Editing an antibody Fv against a bacterial GIY-YIG domain protein

The binder covers a surface made of a beta strand, a helix and the loop that follows that helix near the target's C-terminus. The target is a bacterial GIY-YIG domain-containing protein, and the binder is an antibody Fv with a heavy chain (HC) and a light chain (LC). All structures and effects on binding described here are computed predictions, not measurements.

Target sequence: MTDRWYLYLVRTASGNLYTGITTDVERRFAEHQAGAPKGARSLRGKGPLTLVFQTTAGDRSRALKLEWQLKRWPKARKEALINGEFSLPDGA

Starting design: VH: QVQLVQSGAEVKKPGSSVKVSCKASGDSISNYAVSWVRQAPGQGLEWMGGIIPLSGTANYAPKFQDTVTITADKSTNTVYMEMRSLRSEDTAVYYCASRGYYGTSGGGAFPWGQGTLVTVSS VL: QSALTQPASVSGSPGQSITISCTGTSSDIGYGDFVSWYQQHPGKAPKLMIFDATKRPSGVSNRFSGSKSGNTASLTISGLQVEDEADYYCSSYNYKNKTKVFGGGTKLTVL

The two are predicted to dock like this:
Amino acid sequence: MTDRWYLYLVRTASGNLYTGITTDVERRFAEHQAGAPKGARSLRGKGPLTLVFQTTAGDRSRALKLEWQLKRWPKARKEALINGEFSLPDGA
Amino acid sequence: QVQLVQSGAEVKKPGSSVKVSCKASGDSISNYAVSWVRQAPGQGLEWMGGIIPLSGTANYAPKFQDTVTITADKSTNTVYMEMRSLRSEDTAVYYCASRGYYGTSGGGAFPWGQGTLVTVSS
Amino acid sequence: QSALTQPASVSGSPGQSITISCTGTSSDIGYGDFVSWYQQHPGKAPKLMIFDATKRPSGVSNRFSGSKSGNTASLTISGLQVEDEADYYCSSYNYKNKTKVFGGGTKLTVL
Repeated sequence: MTDRWYLYLVRTASGNLYTGITTDVERRFAEHQAGAPKGARSLRGKGPLTLVFQTTAGDRSRALKLEWQLKRWPKARKEALINGEFSLPDGA
Repeated sequence: QVQLVQSGAEVKKPGSSVKVSCKASGDSISNYAVSWVRQAPGQGLEWMGGIIPLSGTANYAPKFQDTVTITADKSTNTVYMEMRSLRSEDTAVYYCASRGYYGTSGGGAFPWGQGTLVTVSS
Repeated sequence: QSALTQPASVSGSPGQSITISCTGTSSDIGYGDFVSWYQQHPGKAPKLMIFDATKRPSGVSNRFSGSKSGNTASLTISGLQVEDEADYYCSSYNYKNKTKVFGGGTKLTVL
């Protein structure tokens, strides 16, 4: 079993950001684009959606920790991350 | 660790275009954000714009929005900056600079290219 | 775009500590830790010394430290050495404009 999880950010039409983790970003983003039943409830009706960030996140446990941390970030910090002006936490 | 090597110096006439390349080695450019920064002779640093090569999303300083295009070619591990409608005041050294998304990356996570002198004169 | 204000020059003697200030607004420096500091020797590309306001890249001496208070970021160099003589630039990300801006630069002279 590969433990390749990804952290990603989706932007809504209004400019809001959604944080997610997955093993397959292309599939998960397509599910969000399609809406119900698989797309996240918070993203339904919020299209057009844009995938604005993705990176490797390691195994599931690390990806969950990153997702939890980023969901608590203010929007400005997430915007800085997307633009390469702030860093993800790591094991240091 | 990523290293950035830029294309060579250019001499251009006003009104023409220049396309500077920034080739990454040692790691995939998709693991980095890449900025373009210029420095006119005797002057400070000026941010022109940047790109997220993984997604292809680029952002520009307003001053450069209409004349600069930044692109990435993941298959050749190269980022490009094209500036159109060159003027003599665009004479500068143009740098590409990279930044990884994690803060403990080694020195390669933050390298700058060696710079590309673009001279615009009649 | 917001301008970041740095002193034009600072000086110090070997072994001393010096501090370079970088002042902006609440939306470029005050809001977040989006400040970077760069060292540039003549004829060379800039080198990142501090990122995220306070963090050092691998390979940067711990004599270099960054801090931020309100709308002012600071670079402190302790144990000043002759090779520290260079130009120093701060930069910050302005989240409202989605742009990066640099300060005007500070020439550090070691006497």

Positions run sequentially along each chain and follow no antibody numbering scheme. Binder residues carry the prefix HC or LC, and residues without a prefix belong to the target.

In the starting model, CDR-H2 spans Q54 on the strand and I82 and N83 at the end of the helix. CDR-H3 reaches the strand at F53 and T56 and follows the loop from E85 to D90. The LC covers the helix from A76 to N83, along with E85, F86 and S87. Each step edits the current lead, initially the starting design, and is compared with it.

1. Two LC edits come together: D to S at position 33 in CDR-L1 and Y to R at position 93 in CDR-L3. The predicted effect is strongly negative. LC D33 only grazes F86, whereas LC Y93 lies against E79, A80, N83 and E85 and hydrogen bonds to N83. Arginine might seem suited to the nearby glutamates, but it gives up a broad, rigid ring. That loss is a plausible cause, although the variant cannot be placed reliably and neither edit is tested alone. Both are dropped.

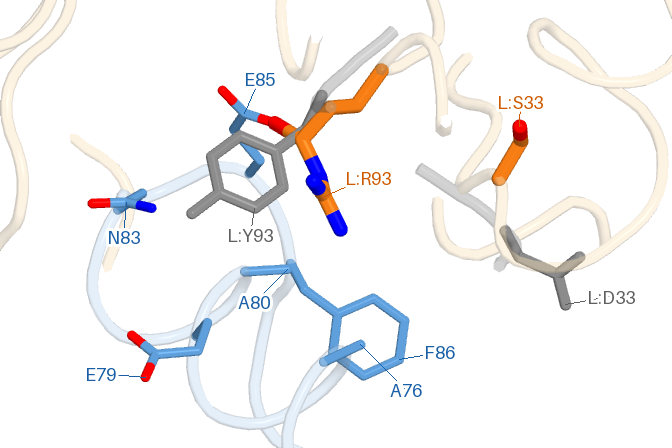
LC Y to R at position 93 and D to S at position 33 near target E79, A80, N83, E85 and F86, with old side chains gray, new ones orange and target residues blue. Dashes in these pictures mark polar contacts in a single prediction; the discussion ignores those that don't recur across predictions.

2. The HC changes from A to G at position 33 in CDR-H1 and from Y to I at position 102 in CDR-H3. Here the predicted effect is negative, and the lead stands. Glycine gives up the faint contact of HC A33 with N83 and G84. HC I102 rests against T55 and T56 but lacks the tyrosine's hydrogen bond to the T56 backbone and its contact with L88. HC N59 also loses its bond to N83, and HC R99 leaves E85 and F86. The cost could come from either edit or from this wider loosening.

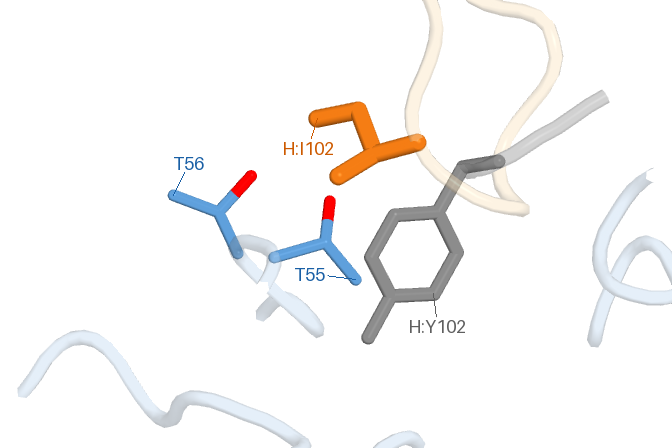
HC Y to I at position 102 beside target T55 and T56, with the old binder laid onto the new pose.

3. The edit is L to I at HC position 54 in CDR-H2, and its predicted effect is neutral. Both side chains lie against Q54, and neighboring HC S55 picks up a contact with V52. The two isomers, alike in size and hydrophobicity, appear to do the same job in this setting. The lead keeps its leucine.

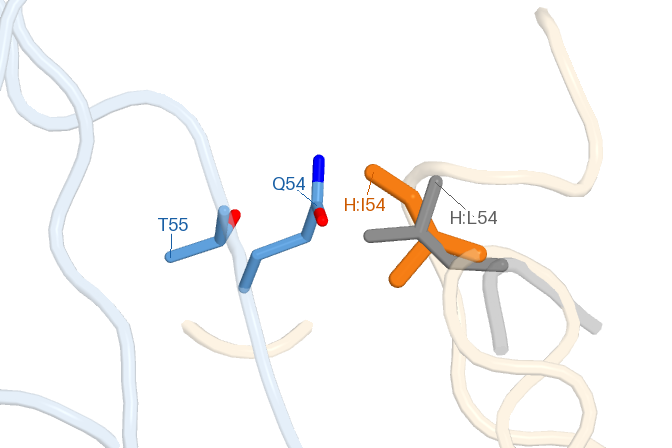
HC L to I at position 54, next to target Q54 and T55.

4. This step combines T to N at HC position 104 in CDR-H3 with F to R at LC position 34 in CDR-L1. The pair has a large negative predicted effect and is set aside. HC N104 still hydrogen bonds to D90, but the bond from its backbone is gone. LC F34 spans A76, R77, A80 and F86, while arginine keeps only A80. LC Y31 also leaves A76, and HC N59 loses its bond to N83. A positive charge seems a poor substitute for a ring on a largely nonpolar patch bordered by R77, though the HC edit may share the cost.

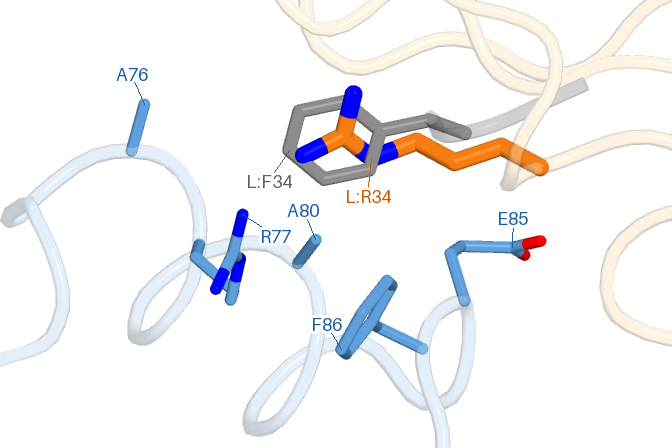
LC F to R at position 34, facing target A76, R77, A80 and F86.

5. CDR-H3 receives Y to T at HC position 101 and T to S at HC position 104. The predicted effect is positive. HC T101 touches T55 where the tyrosine touched F53, and the main-chain hydrogen bond with L88 survives. HC S104 keeps both backbone and side-chain bonding to D90, giving up only the threonine's packing. Elsewhere HC I52 gains F53, HC L54 gains T55 and HC A33 settles against G84, while LC D52 loses its bond to the S87 backbone. Smaller side chains may let the HC sit more closely on the strand, but the credit cannot be divided. Both edits enter the current lead.

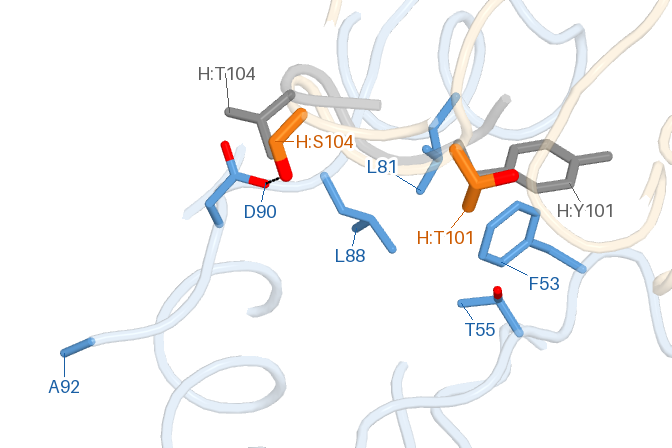
HC Y to T at position 101 and T to S at position 104, with target F53, T55, L88 and D90.

6. Changing I to L at HC position 52 in CDR-H2 leaves predicted binding essentially unchanged. Leucine covers F53 and I82 just as isoleucine does, which suggests that this hydrophobic spot accepts either shape. HC S55 loses its hold on F53 and the Q54 backbone, perhaps offset by new hydrogen bonds from HC G103 to D90 and from LC Y93 to the E79 backbone. The edit is not carried forward.

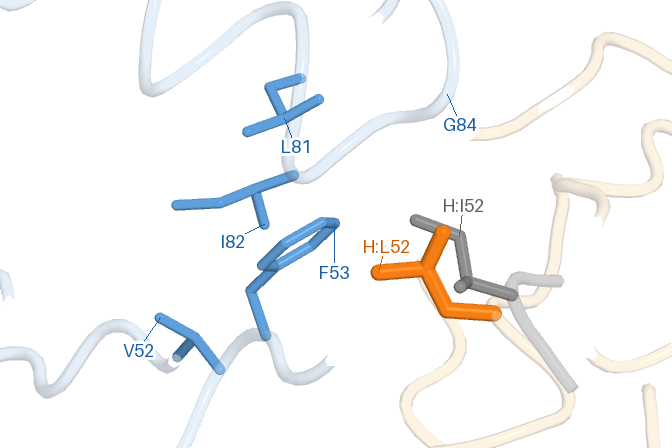
HC I to L at position 52, near target F53 and I82.

7. HC position 54 goes from L to Y, with a strongly negative predicted effect. The leucine of the current lead touches T55, whereas tyrosine lies against Q54 and hydrogen bonds to it. Its neighbors pay for that bond: HC I52 slides from F53 and I82 to N83, and HC S55 leaves F53. The larger ring probably disturbs the seating of CDR-H2 in a way that the compact isoleucine of step 3 does not. Leucine stays.

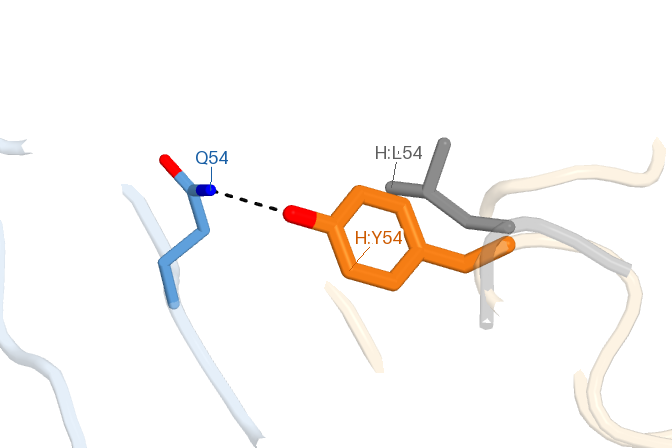
HC L to Y at position 54 beside target Q54, with the old binder laid onto the new pose.

8. The edits are S to H at HC position 104 and F to P at LC position 34. Their predicted effect is negative by a wide margin, so neither is kept. HC H104 abandons D90 and touches R62. LC P34 meets only E85, leaving the patch of A76, R77, A80 and F86 that the ring covered. The whole binder shifts, and CDR-H2 loses contact with F53 and T55. Histidine may be too bulky for the serine's role, and proline is short and constrains the backbone, so either could be responsible.

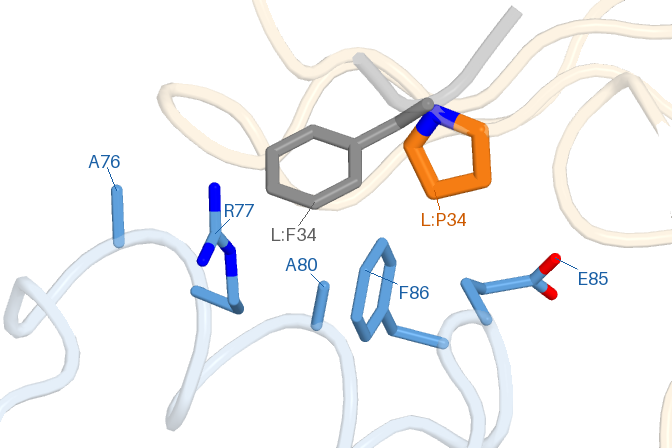
LC F to P at position 34, with target A76, R77, A80, E85 and F86.

9. For S to K at HC position 55 in CDR-H2, the predicted effect is sharply negative. The serine sits against F53 and hydrogen bonds to the Q54 backbone, while lysine merely brushes V52 and I82. HC I52 also loses F53 and I82, and HC L54 loses T55. A long, charged side chain likely fits badly among these hydrophobic residues and unseats the loop. The current lead is unchanged.

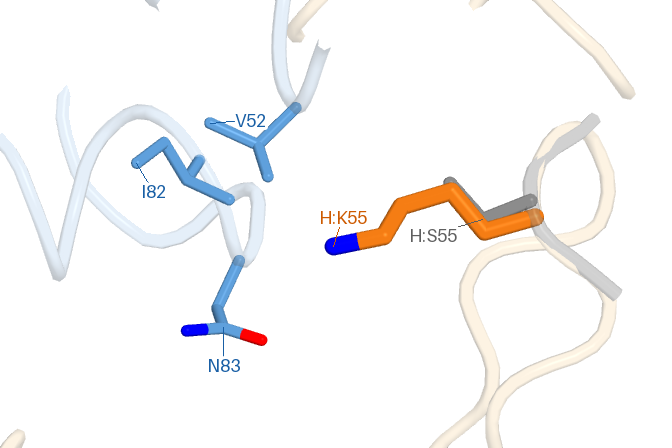
HC S to K at position 55 near target V52, I82 and N83, with the old binder laid onto the new pose.

10. Within the HC, S to R at position 55 is paired with R to T at position 99 in CDR-H3. The predicted effect is strongly negative, and the pair is discarded. No dependable model of the complex emerges, so only the old contacts can be read. HC S55 meets F53 and Q54, and HC R99 lies along F86 and hydrogen bonds to S87. Arginine at HC position 55 may share the problem of lysine, but shortening HC R99 could also contribute.

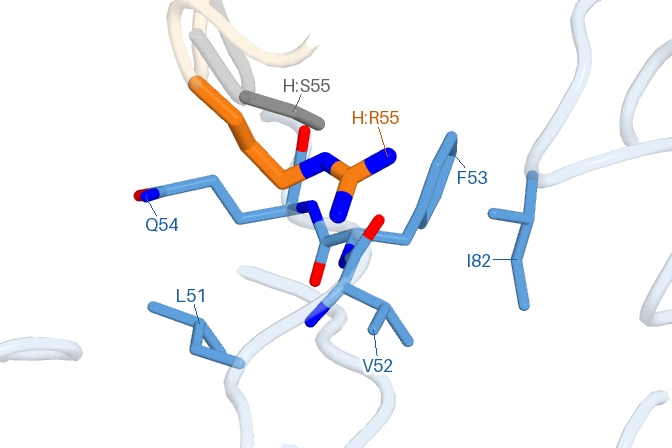
HC S to R at position 55 near target V52, F53, Q54 and I82, with the variant laid onto the earlier design's pose.

11. The single edit R to S at HC position 99 has a large negative predicted effect. Serine touches G84 and hydrogen bonds to its backbone, but it does not reach F86 or S87. HC A33 loses G84, and HC I52 moves off F53 and I82. Arginine offers a long stem for packing and a polar tip for hydrogen bonding, and a short side chain apparently cannot replace that combination. The lead retains HC R99.

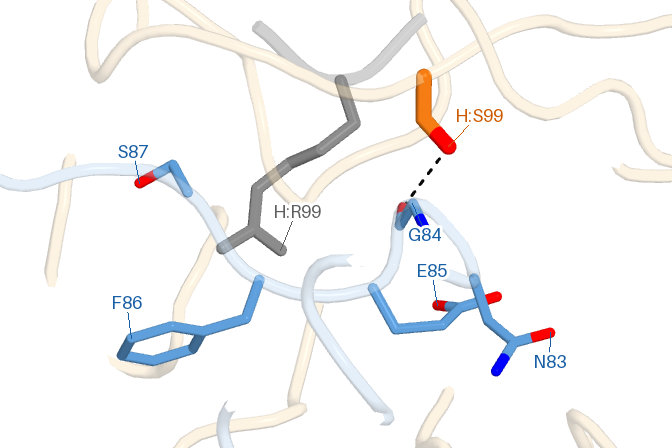
HC R to S at position 99, beside target G84, F86 and S87.

12. The LC takes F to M at position 34 and D to S at position 52 in CDR-L2. Together they give a strongly negative predicted effect and are not adopted. LC M34 keeps F86 but loses A76, R77 and A80 on the helix. LC D52 also lies against F86, whereas serine finds no consistent partner. HC S55 loses F53 and Q54 as well. Hydrophobicity alone may be insufficient at LC position 34, although the second edit prevents a firm conclusion.

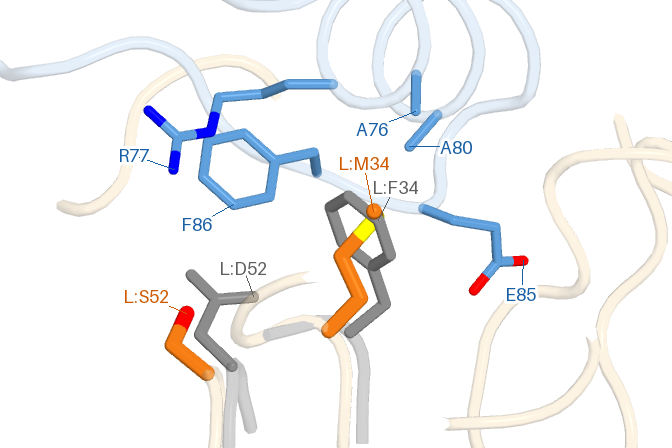
LC F to M at position 34 and D to S at position 52, with target A76, R77, A80 and F86.

13. With D to Y at LC position 52, the predicted effect is strongly negative. Tyrosine touches F86 as aspartate does, so the local contacts do not explain the result. The losses appear in the HC, where HC S55 leaves F53 and Q54 and HC N59 no longer rests against N83. The ring's bulk may tilt the binder, or the lost negative charge may matter. Aspartate remains in the lead.

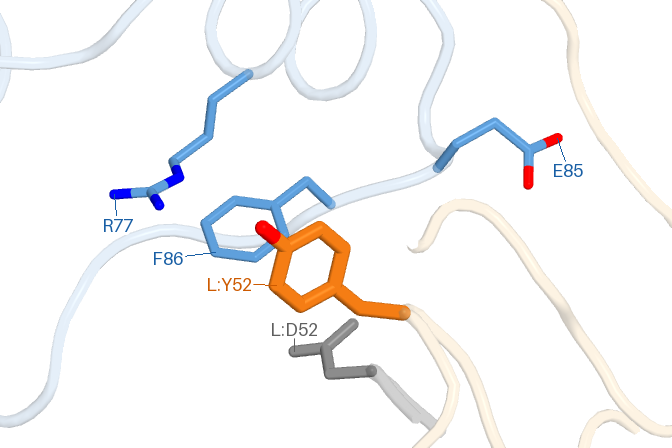
LC D to Y at position 52, near target R77, E85 and F86.

14. The HC edits are N to E at position 59 in CDR-H2 and Y to V at position 102. On balance the predicted effect is neutral. HC E59 gives up the asparagine's hydrogen bond and packing with N83. HC V102 only skims T55, where tyrosine covers T55, L66 and L88 and bonds to the T56 backbone. The binder shifts, bringing HC A33 to N83 and HC L54 to L51 and F53, which may compensate. Neither original side chain seems indispensable, a further reason not to blame step 2 on the tyrosine alone. The current lead stands.

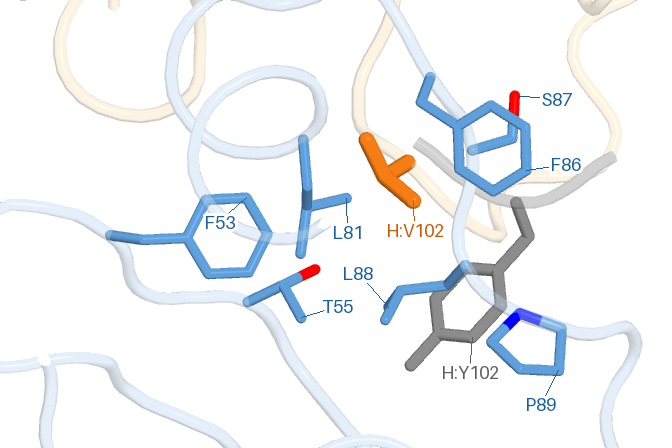
HC Y to V at position 102, with target F53, T55 and L88.

15. In CDR-L3, the edit is K to H at LC position 100. Its predicted effect is large and negative. Lysine forms a salt bridge with E85, while histidine still touches E85 but offers only a hydrogen bond. CDR-H2 also loses contacts with F53 and T55. Histidine is shorter and mostly uncharged at neutral pH, so the missing charge pair is a likely cause. Lysine is kept.

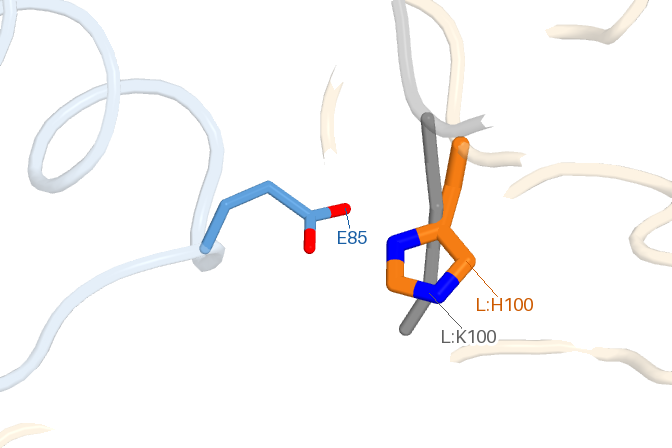
LC K to H at position 100, facing target E85.

16. HC position 99 changes from R to L, and the predicted effect is strongly negative. The variant has no trustworthy placement on the target, so its contacts are unknown. Leucine could in principle pack against F86, but its side chain cannot hydrogen bond to S87. Taken with the serine and threonine variants, this suggests that the position needs both length and polarity. The edit is dropped.

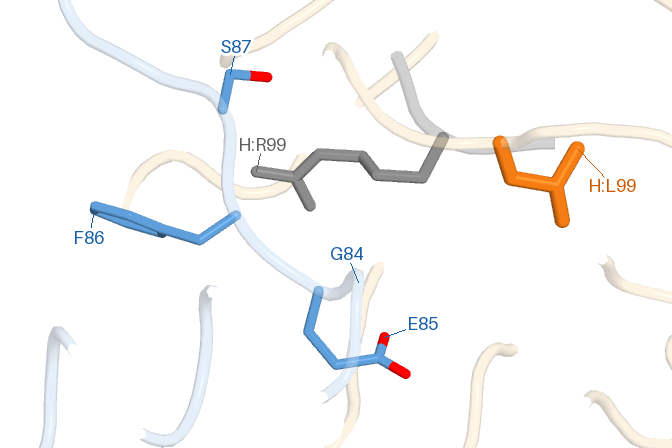
HC R to L at position 99, near target E85, F86 and S87.

17. The edit L to I at HC position 54 returns, now alongside HC T101 and HC S104. The predicted effect is positive, and the variant becomes the current lead. Where leucine touches T55, isoleucine lies across L51, V52 and Q54. HC N31 gains a hydrogen bond to Q54, HC R99 gains one to the G84 backbone, and HC A33 moves from G84 to N83. HC I52 and HC S55 give up F53. The same edit is neutral in step 3, so the remodeled CDR-H3 probably allows the branched side chain a better seat on the strand.

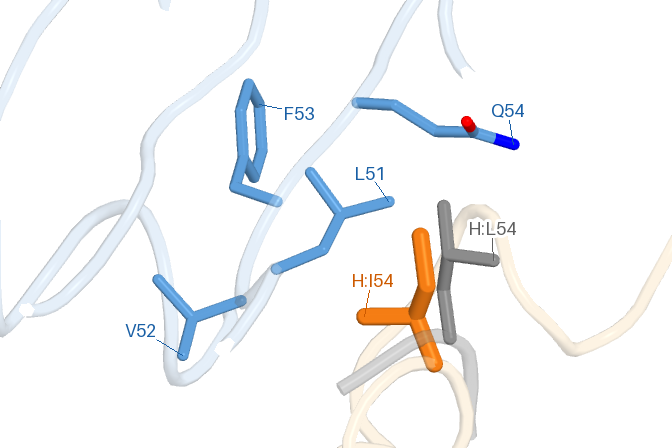
HC L to I at position 54 along target L51, V52, F53 and Q54, with the old binder laid onto the new pose.

The best design overall is the lead from step 17. It differs from the start by three HC edits: L to I at position 54, Y to T at position 101 and T to S at position 104. Its predicted binding is far better than that of the starting design, and its interface is modeled with confidence.

Final design: VH: QVQLVQSGAEVKKPGSSVKVSCKASGDSISNYAVSWVRQAPGQGLEWMGGIIPISGTANYAPKFQDTVTITADKSTNTVYMEMRSLRSEDTAVYYCASRGTYGSSGGGAFPWGQGTLVTVSS VL: QSALTQPASVSGSPGQSITISCTGTSSDIGYGDFVSWYQQHPGKAPKLMIFDATKRPSGVSNRFSGSKSGNTASLTISGLQVEDEADYYCSSYNYKNKTKVFGGGTKLTVL

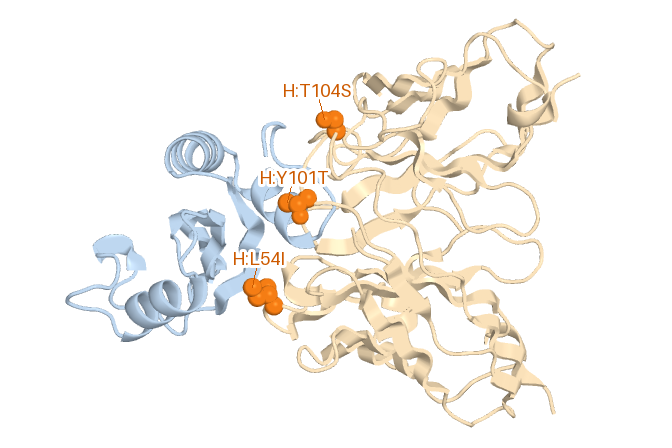
The whole final complex, with the target pale blue, the binder pale orange and the side chains that differ from the start shown as orange spheres.

Along the target's strand and neighboring I82, the predictions favor compact side chains. These are isoleucine or leucine at HC position 52, isoleucine at HC position 54 against L51, V52 and Q54, and a small serine at HC position 55. They disfavor tyrosine at HC position 54 and long, positive residues at HC position 55.

On the target's loop, the predictions favor the long, polar HC R99 across G84 to S87, the charge of LC K100 against E85, and LC D52 beside F86 and S87. Replacements at these positions all fare much worse. The small pair HC T101 and HC S104 is favored together, preserving hydrogen bonds to L88 and D90, while HC positions 59 and 102 appear more tolerant.

On the helix, the predictions favor keeping aromatic rings, with LC F34 bridging A76, R77 and A80 to F86, and LC Y93 against A80, N83 and E85, though both are changed only in paired edits. Above all, they argue against trading the fit of a whole loop for one new hydrogen bond, and they show that an edit that is neutral in one background can help in another.